The target was a bacterial response regulator with a CheY-like receiver domain and a winged-helix DNA-binding domain; the sequence used may cover only one domain.

Target sequence: MRRRILLVEDDQHSRNGLQVSLLAEGHGVEGVSDGWQAFRKIKEGIFDLAVVDLDLPSVLGVPVTGWDVVRILRAYSPEIPIIMMSAQEDDGVRRLVKRFKVSTFLVKPIDPASVKAFIRGLDQQASKAAVVDCSVC

Starting minibinder, 91 residues: GPSIKELVSDLKVLRELVMKPEKNEKKDMDKEIDEMLESFPKSIKKTLKKLRKKKKKTKKDKKRIQKLKLMLTYFKAMQKAIKEYRKKKKK

Predicted complex (target, then binder):
Amino acid sequence: MRRRILLVEDDQHSRNGLQVSLLAEGHGVEGVSDGWQAFRKIKEGIFDLAVVDLDLPSVLGVPVTGWDVVRILRAYSPEIPIIMMSAQEDDGVRRLVKRFKVSTFLVKPIDPASVKAFIRGLDQQASKAAVVDCSVC
Amino acid sequence: GPSIKELVSDLKVLRELVMKPEKNEKKDMDKEIDEMLESFPKSIKKTLKKLRKKKKKTKKDKKRIQKLKLMLTYFKAMQKAIKEYRKKKKK
Repeated sequence: MRRRILLVEDDQHSRNGLQVSLLAEGHGVEGVSDGWQAFRKIKEGIFDLAVVDLDLPSVLGVPVTGWDVVRILRAYSPEIPIIMMSAQEDDGVRRLVKRFKVSTFLVKPIDPASVKAFIRGLDQQASKAAVVDCSVC
Repeated sequence: GPSIKELVSDLKVLRELVMKPEKNEKKDMDKEIDEMLESFPKSIKKTLKKLRKKKKKTKKDKKRIQKLKLMLTYFKAMQKAIKEYRKKKKK
């Protein structure tokens, strides 16, 4: 299944590597480097999957984090799958992953194969879950 | 840093996203949006406090203060508008 992916990652090397890998799978990828750019892409486009770095740079001392991007995604596109990335995982992160129904959380450095495998797993689950019960009833 | 024009554009985008969550009807997301919008002014105020303590301010400092004051005003207006929007939607 070809997806339109929002990729939010500050590190240019990591962003480019993921973008190239996902494009090779036939996906459309919009890569941005901070939360303000992410907000603009969310407003301007329609995405069916997001990959979001938890640790994003501050702009003018305002720390727009990956969780703020997730908050907007859930408010604006409540059903899309979200993959979170971070350098570390702790109990606080695990609680927020559950709270925002993040689809998976990956610890950096990210192997693009892990992201591709997760997306393929979503396509299989979506195909099975897409059975519509026509309740005539 | 971003120009004033870029900053206003970014702030307008965020306002539109939080004011028109057409695909989100859940009250839990209202609380999340409110928490986010409360946290940004707090961070801005901390930065302004540090800049105001400087005895001599450069041109860069003065521009940064101008931008931060603009952001703070915008976030306060945003919070007001959202409360009014939600009040009308309930009725």

The target's site combined hydrophobic helix residues (W36, F39, I72, A75, Y76), charged neighbours (R40, K43, D68, R71, R99) and a mostly nonpolar loop from V59 to V64. The binder met it with three helices. All structures and outcomes here were computed, and none was measured.

## Round 1

Binder helix 1 took S to K at position 9, and helix 2 took M to L at position 36. S9 had hydrogen-bonded to target R40, and M36 had rested against target D68 and I72. This form was predicted to grip about as tightly as the start, which remained the current lead. L36 kept both contacts and added target R71. K9 set a positive charge beside R40, so a gain and a cost may have cancelled.

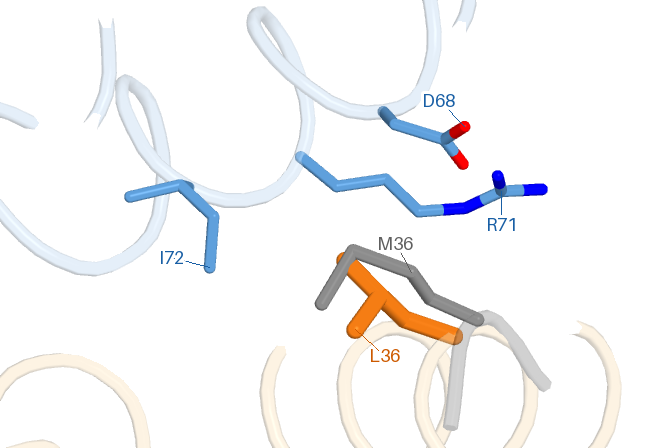
M to L at position 36 near target D68, R71 and I72, with old side chains gray, new ones orange and target residues blue. These views use one predicted model apiece and draw its polar contacts as dashes; the description keeps to bonds found in a majority of the models.

## Round 2

The replacements were D to Y at position 10 (helix 1) and E to L at position 32 (helix 2). D10 had touched target W36 and paired with R40; E32 had touched F100 and paired with R71 and R99. Predicted binding fell sharply, and the lead stood. No reliable pose emerged, plausibly because three target arginines lost acidic partners at once.

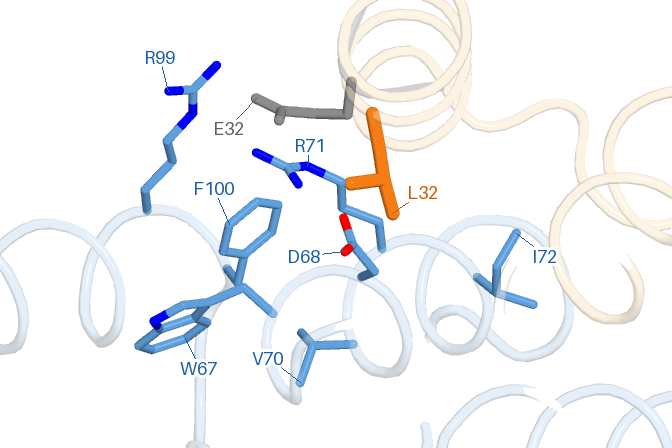
E to L at position 32, overlaid on the earlier pose, near target R71, R99 and F100.

## Round 3

Next came L to F at position 7 (helix 1) and I to W at position 33 (helix 2). L7 had leaned on target L60, while I33 had grazed I72. With these replacements, the modelled complex weakened greatly, and both were dropped. The binder could not be placed with confidence; the larger rings may have crowded the interface or the binder's own core.

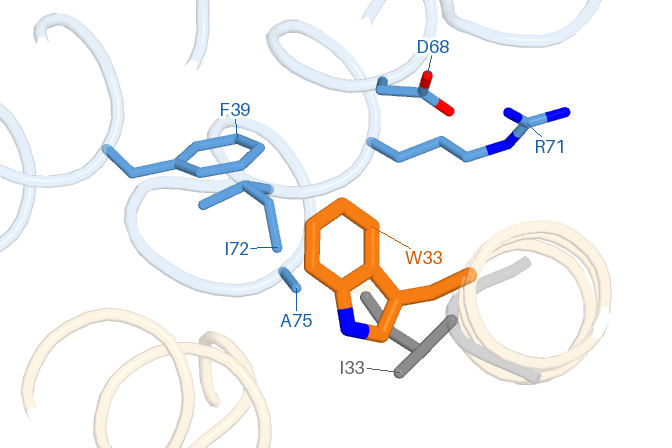
I to W at position 33, overlaid on the earlier pose, near target F39, I72 and A75.

## Round 4

This round paired P to I at position 21 (helix 1) with F to K at position 40 (helix 2). P21 had brushed target A75, and F40 had covered V62, V64 and D68. The variant's predicted engagement faded severely, so it was set aside. Its pose was uncertain. Putting a charge in place of a ring against two valines was a plausible cost.

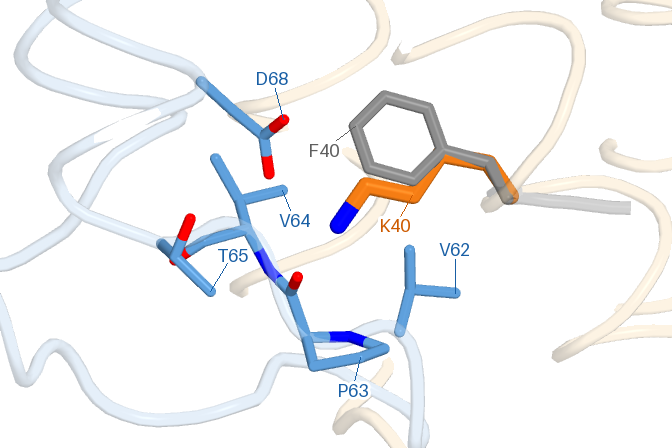
F to K at position 40, overlaid on the earlier pose, near target V62, V64 and D68.

## Round 5

Helix 1 received D to N at position 10 and P to I at position 21. D10 had contacted target W36 and R40, and P21 had only just reached A75. The change seemed to help predicted binding, and both replacements entered the current lead. N10 stayed on W36 and exchanged the R40 salt bridge for a hydrogen bond. I21 settled against A75 and Y76, while binder K20 gained Y76 and binder E35 paired with R71. Added hydrophobic contact and removal of a helical proline could explain the gain, though neither replacement was tested alone.

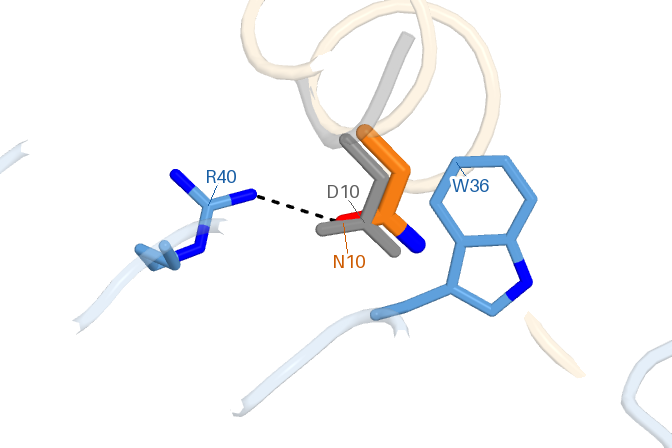
D to N at position 10 beside target W36 and R40.

## Round 6

The replacements were I to V at position 21 and R to Y at position 64 (helix 3). I21 had lain on target A75 and Y76; R64 had skimmed L60 and G61. This form was predicted to grip far less tightly and was discarded. The binder shifted pose, leaving V21 faintly touching target R99 and Y64 without a stable partner. The contacts did not reveal what drove the shift.

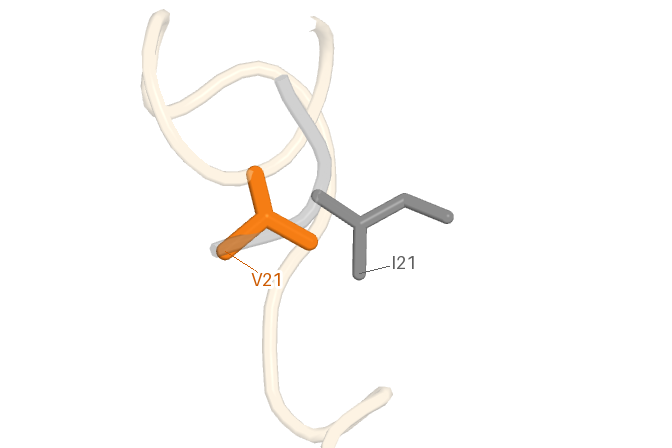
I to V at position 21, with the old binder overlaid on the new pose and no target residue near enough to draw.

## Round 7

L to V at position 17 (helix 1) accompanied I to V at position 21. L17 had nestled among target F39, I42, K43 and Y76, and I21 against A75 and Y76. Predicted binding was reduced, and the lead stood. V21 kept its partners, but V17 lost F39 and I42 while touching I72. Valine was probably too short to fill this hydrophobic patch.

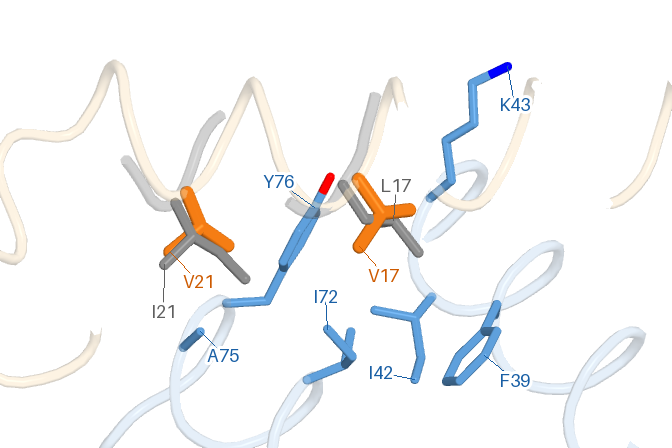
L to V at position 17 and I to V at position 21 among target F39, I42, A75 and Y76.

## Round 8

The binder took S to A at position 43 (helix 2) and L to I at position 68 (helix 3). These had touched target P63 and L60, respectively. The modelled complex held about as before, and the lead was retained. A43 still met P63, suggesting the hydroxyl mattered little. I68 only grazed L60, while binder F75 gained target V62.

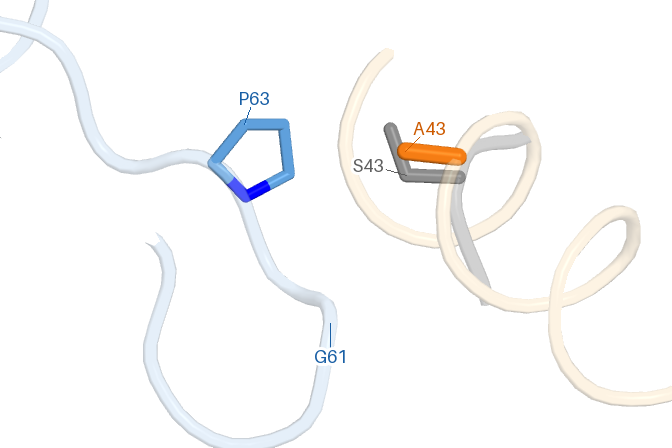
S to A at position 43 near target G61 and P63.

## Round 9

Helix 1 received L to R at position 7 and E to Y at position 16. L7 had contacted target L60, and E16 had formed a salt bridge with K43. Predicted engagement dropped steeply, and neither replacement was kept. No dependable pose was found. Placing a charge beside L60 and depriving K43 of its acid could each have contributed.

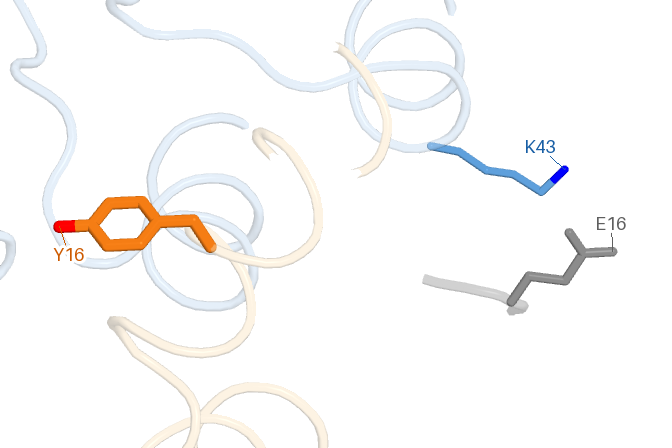
E to Y at position 16, overlaid on the earlier pose, beside target K43.

## Round 10

This round combined P to V at position 2 (N-terminal loop) with V to L at position 18 (helix 1). P2 had rested on target V59 and L60; V18 had no consistent contact. The change seemed to do little to predicted binding, and the lead stood. V2 only brushed V59, and L18 just reached I72. Small gains and losses elsewhere may have balanced.

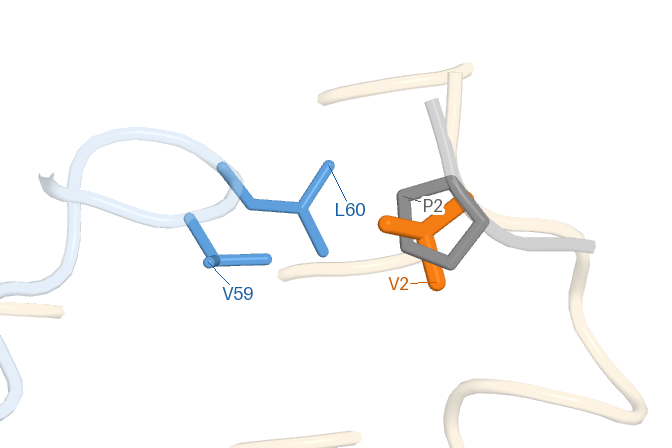
P to V at position 2 near target V59 and L60.

## Round 11

The replacements were K to D at position 20 (helix 1) and F to K at position 40. K20 had touched target Y76, and F40 had covered V62, V64 and D68. This form was predicted to grip less tightly and was dropped. D20 hydrogen-bonded to Y76, while K40 paired with D68 and bonded to the P63 backbone. These polar links apparently did not repay the lost valine packing and the lost bridge from binder E35 to target R71.

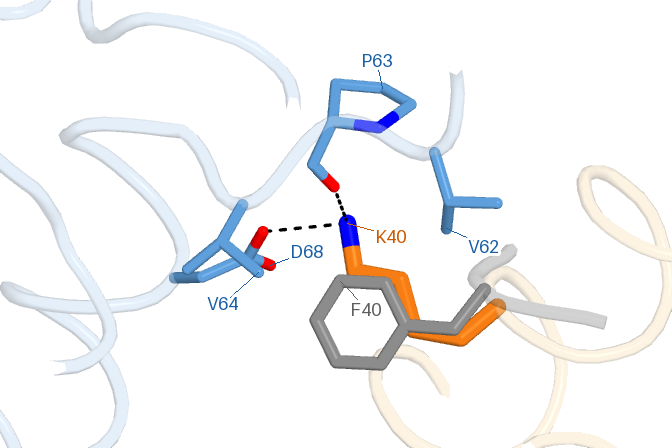
F to K at position 40 near target V62, P63, V64 and D68.

## Round 12

K to W at position 26 (a loop) came with E to Y at position 32. K26 had grazed target A75 and P78; E32 had bridged R71 and R99 and touched F100. Predicted binding was greatly reduced, and the lead stood. The pose was unresolved. As in round 2, losing the acid between two arginines was a likely cause, though never isolated.

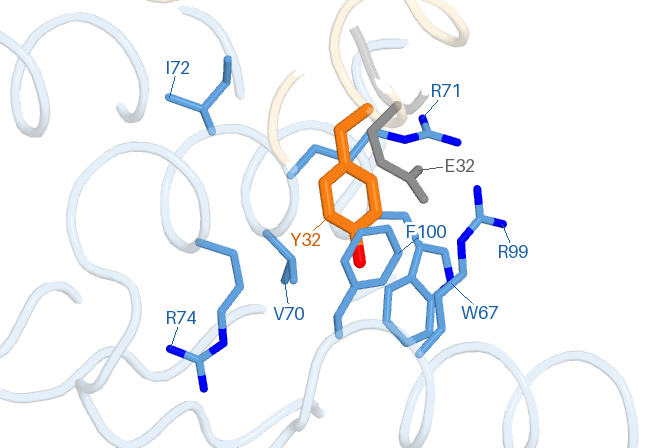
E to Y at position 32, overlaid on the earlier pose, near target R71, R99 and F100.

## Round 13

The binder took P to L at position 2 and L to F at position 7. Both old residues had contacted target L60, and P2 also V59. The modelled complex weakened, so neither was kept. Both new residues met L60, but the V59 contact disappeared, and binder K67 and M71 lost target L60 and V62, respectively. The bulkier pair may have nudged helix 3 off the target loop.

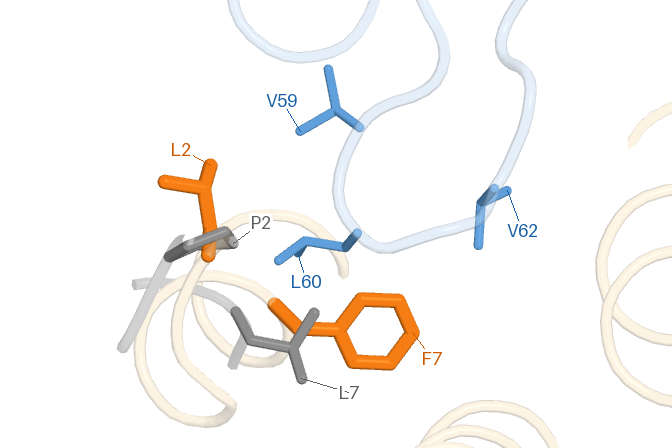
P to L at position 2 and L to F at position 7 near target V59, L60 and V62.

## Round 14

The replacements were E to D at position 16 and I to T at position 44 (helix 2). E16 had paired with target K43, and I44 had touched V62. Predicted engagement intensified, and both joined the current lead. D16 and T44 kept the same partners. Binder T47 and R64 gained hydrogen bonds to the backbones of target G61 and L60, and binder L11 reached W36, although F40 lost V62. The shorter side chains perhaps allowed closer seating.

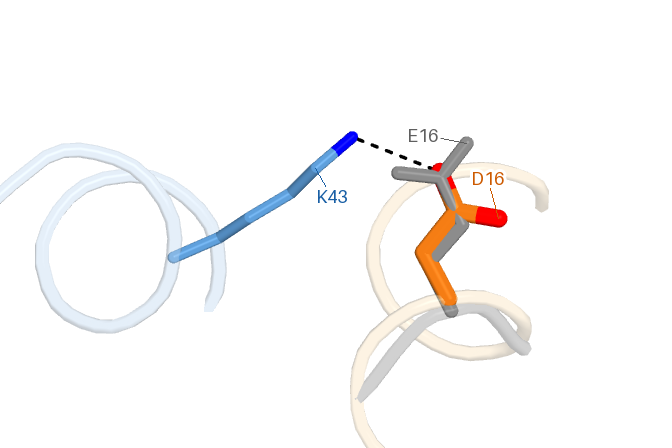
E to D at position 16 beside target K43.

## Round 15

V to I at position 13 (helix 1) was combined with F to Q at position 40. V13 had sat among target F39, R40 and K43, and F40 against V64 and D68. The change seemed to hurt predicted binding badly and was discarded. No trustworthy pose remained. A polar residue at position 40 was again suspect, though I13 might also have crowded its neighbours.

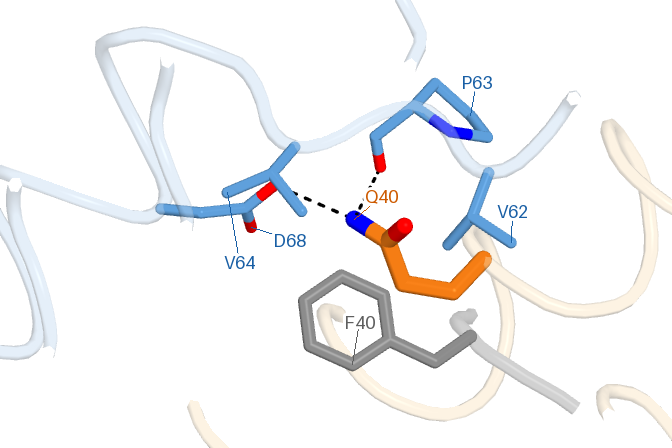
F to Q at position 40, overlaid on the earlier pose, near target V64 and D68.

## Round 16

Helix 2 received M to R at position 36 and T to H at position 47. M36 had lain against target D68 and I72; T47 had hydrogen-bonded to the G61 backbone. This form was predicted to grip far less tightly, and the lead stood. The pose changed, with neither new residue holding a contact. Arginine probably suited the spot near target I72 and R71 poorly, and histidine may not have fitted against the loop.

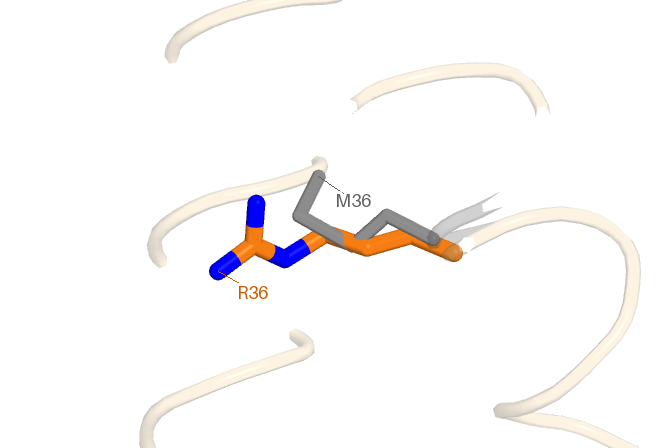
M to R at position 36, with the old binder overlaid on the new pose and no target residue near enough to draw.

## Round 17

The replacements were K to A at position 53 (helix 2) and R to K at position 64. K53 had no regular target contact, while R64 had touched L60 and bonded to its backbone. Predicted binding was essentially unchanged, and the lead was retained. A53 stayed clear of the target. K64 still touched L60 without the hydrogen bond, suggesting that bond was dispensable.

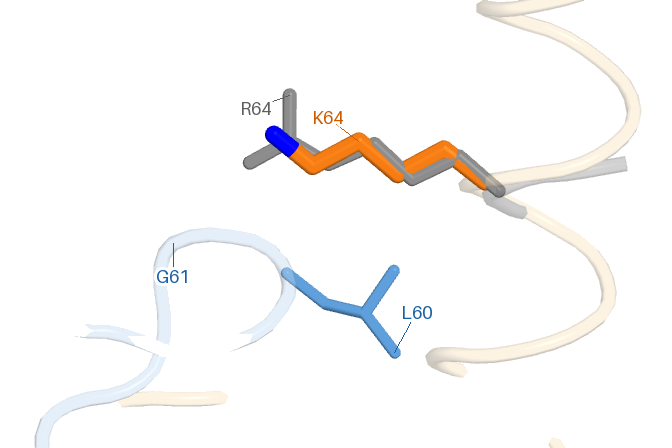
R to K at position 64 near target L60 and G61.

## What the predictions favor

The best design came from round 14 and carried N10, D16, I21 and T44. Its interface was confidently modelled, with predicted binding far better than the start's.

Final sequence: GPSIKELVSNLKVLRDLVMKIEKNEKKDMDKEIDEMLESFPKSTKKTLKKLRKKKKKTKKDKKRIQKLKLMLTYFKAMQKAIKEYRKKKKK

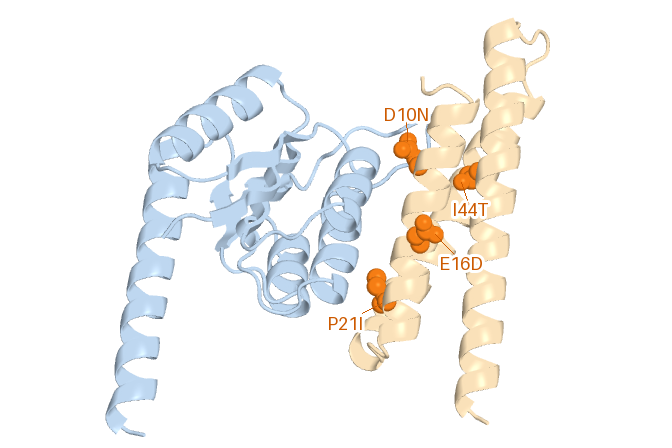
The final complex, with the target pale blue, the binder pale orange and side chains that differ from the start as orange spheres.

Since replacements came in pairs, these preferences are inferences. The predictions favor hydrophobic residues over the target's helices: binder V13 and L14 at F39, L17 reaching F39 and I42, I21 on A75 and Y76, and methionine or leucine at position 36 on I72. Around them, they favor acids at binder position 16 for target K43 and positions 32 and 35 for R71 and R99, while a neutral hydrogen-bonding asparagine at position 10 sufficed for R40. At the target's loop, they favor binder L7 on L60, F40 on V64, and compact threonines at positions 44 and 47.

The predictions argue against polar residues at binder position 40, losing the acids at 16 or 32, shortening L17, arginine at 7 or 36, and bulky rings at 7 or 33.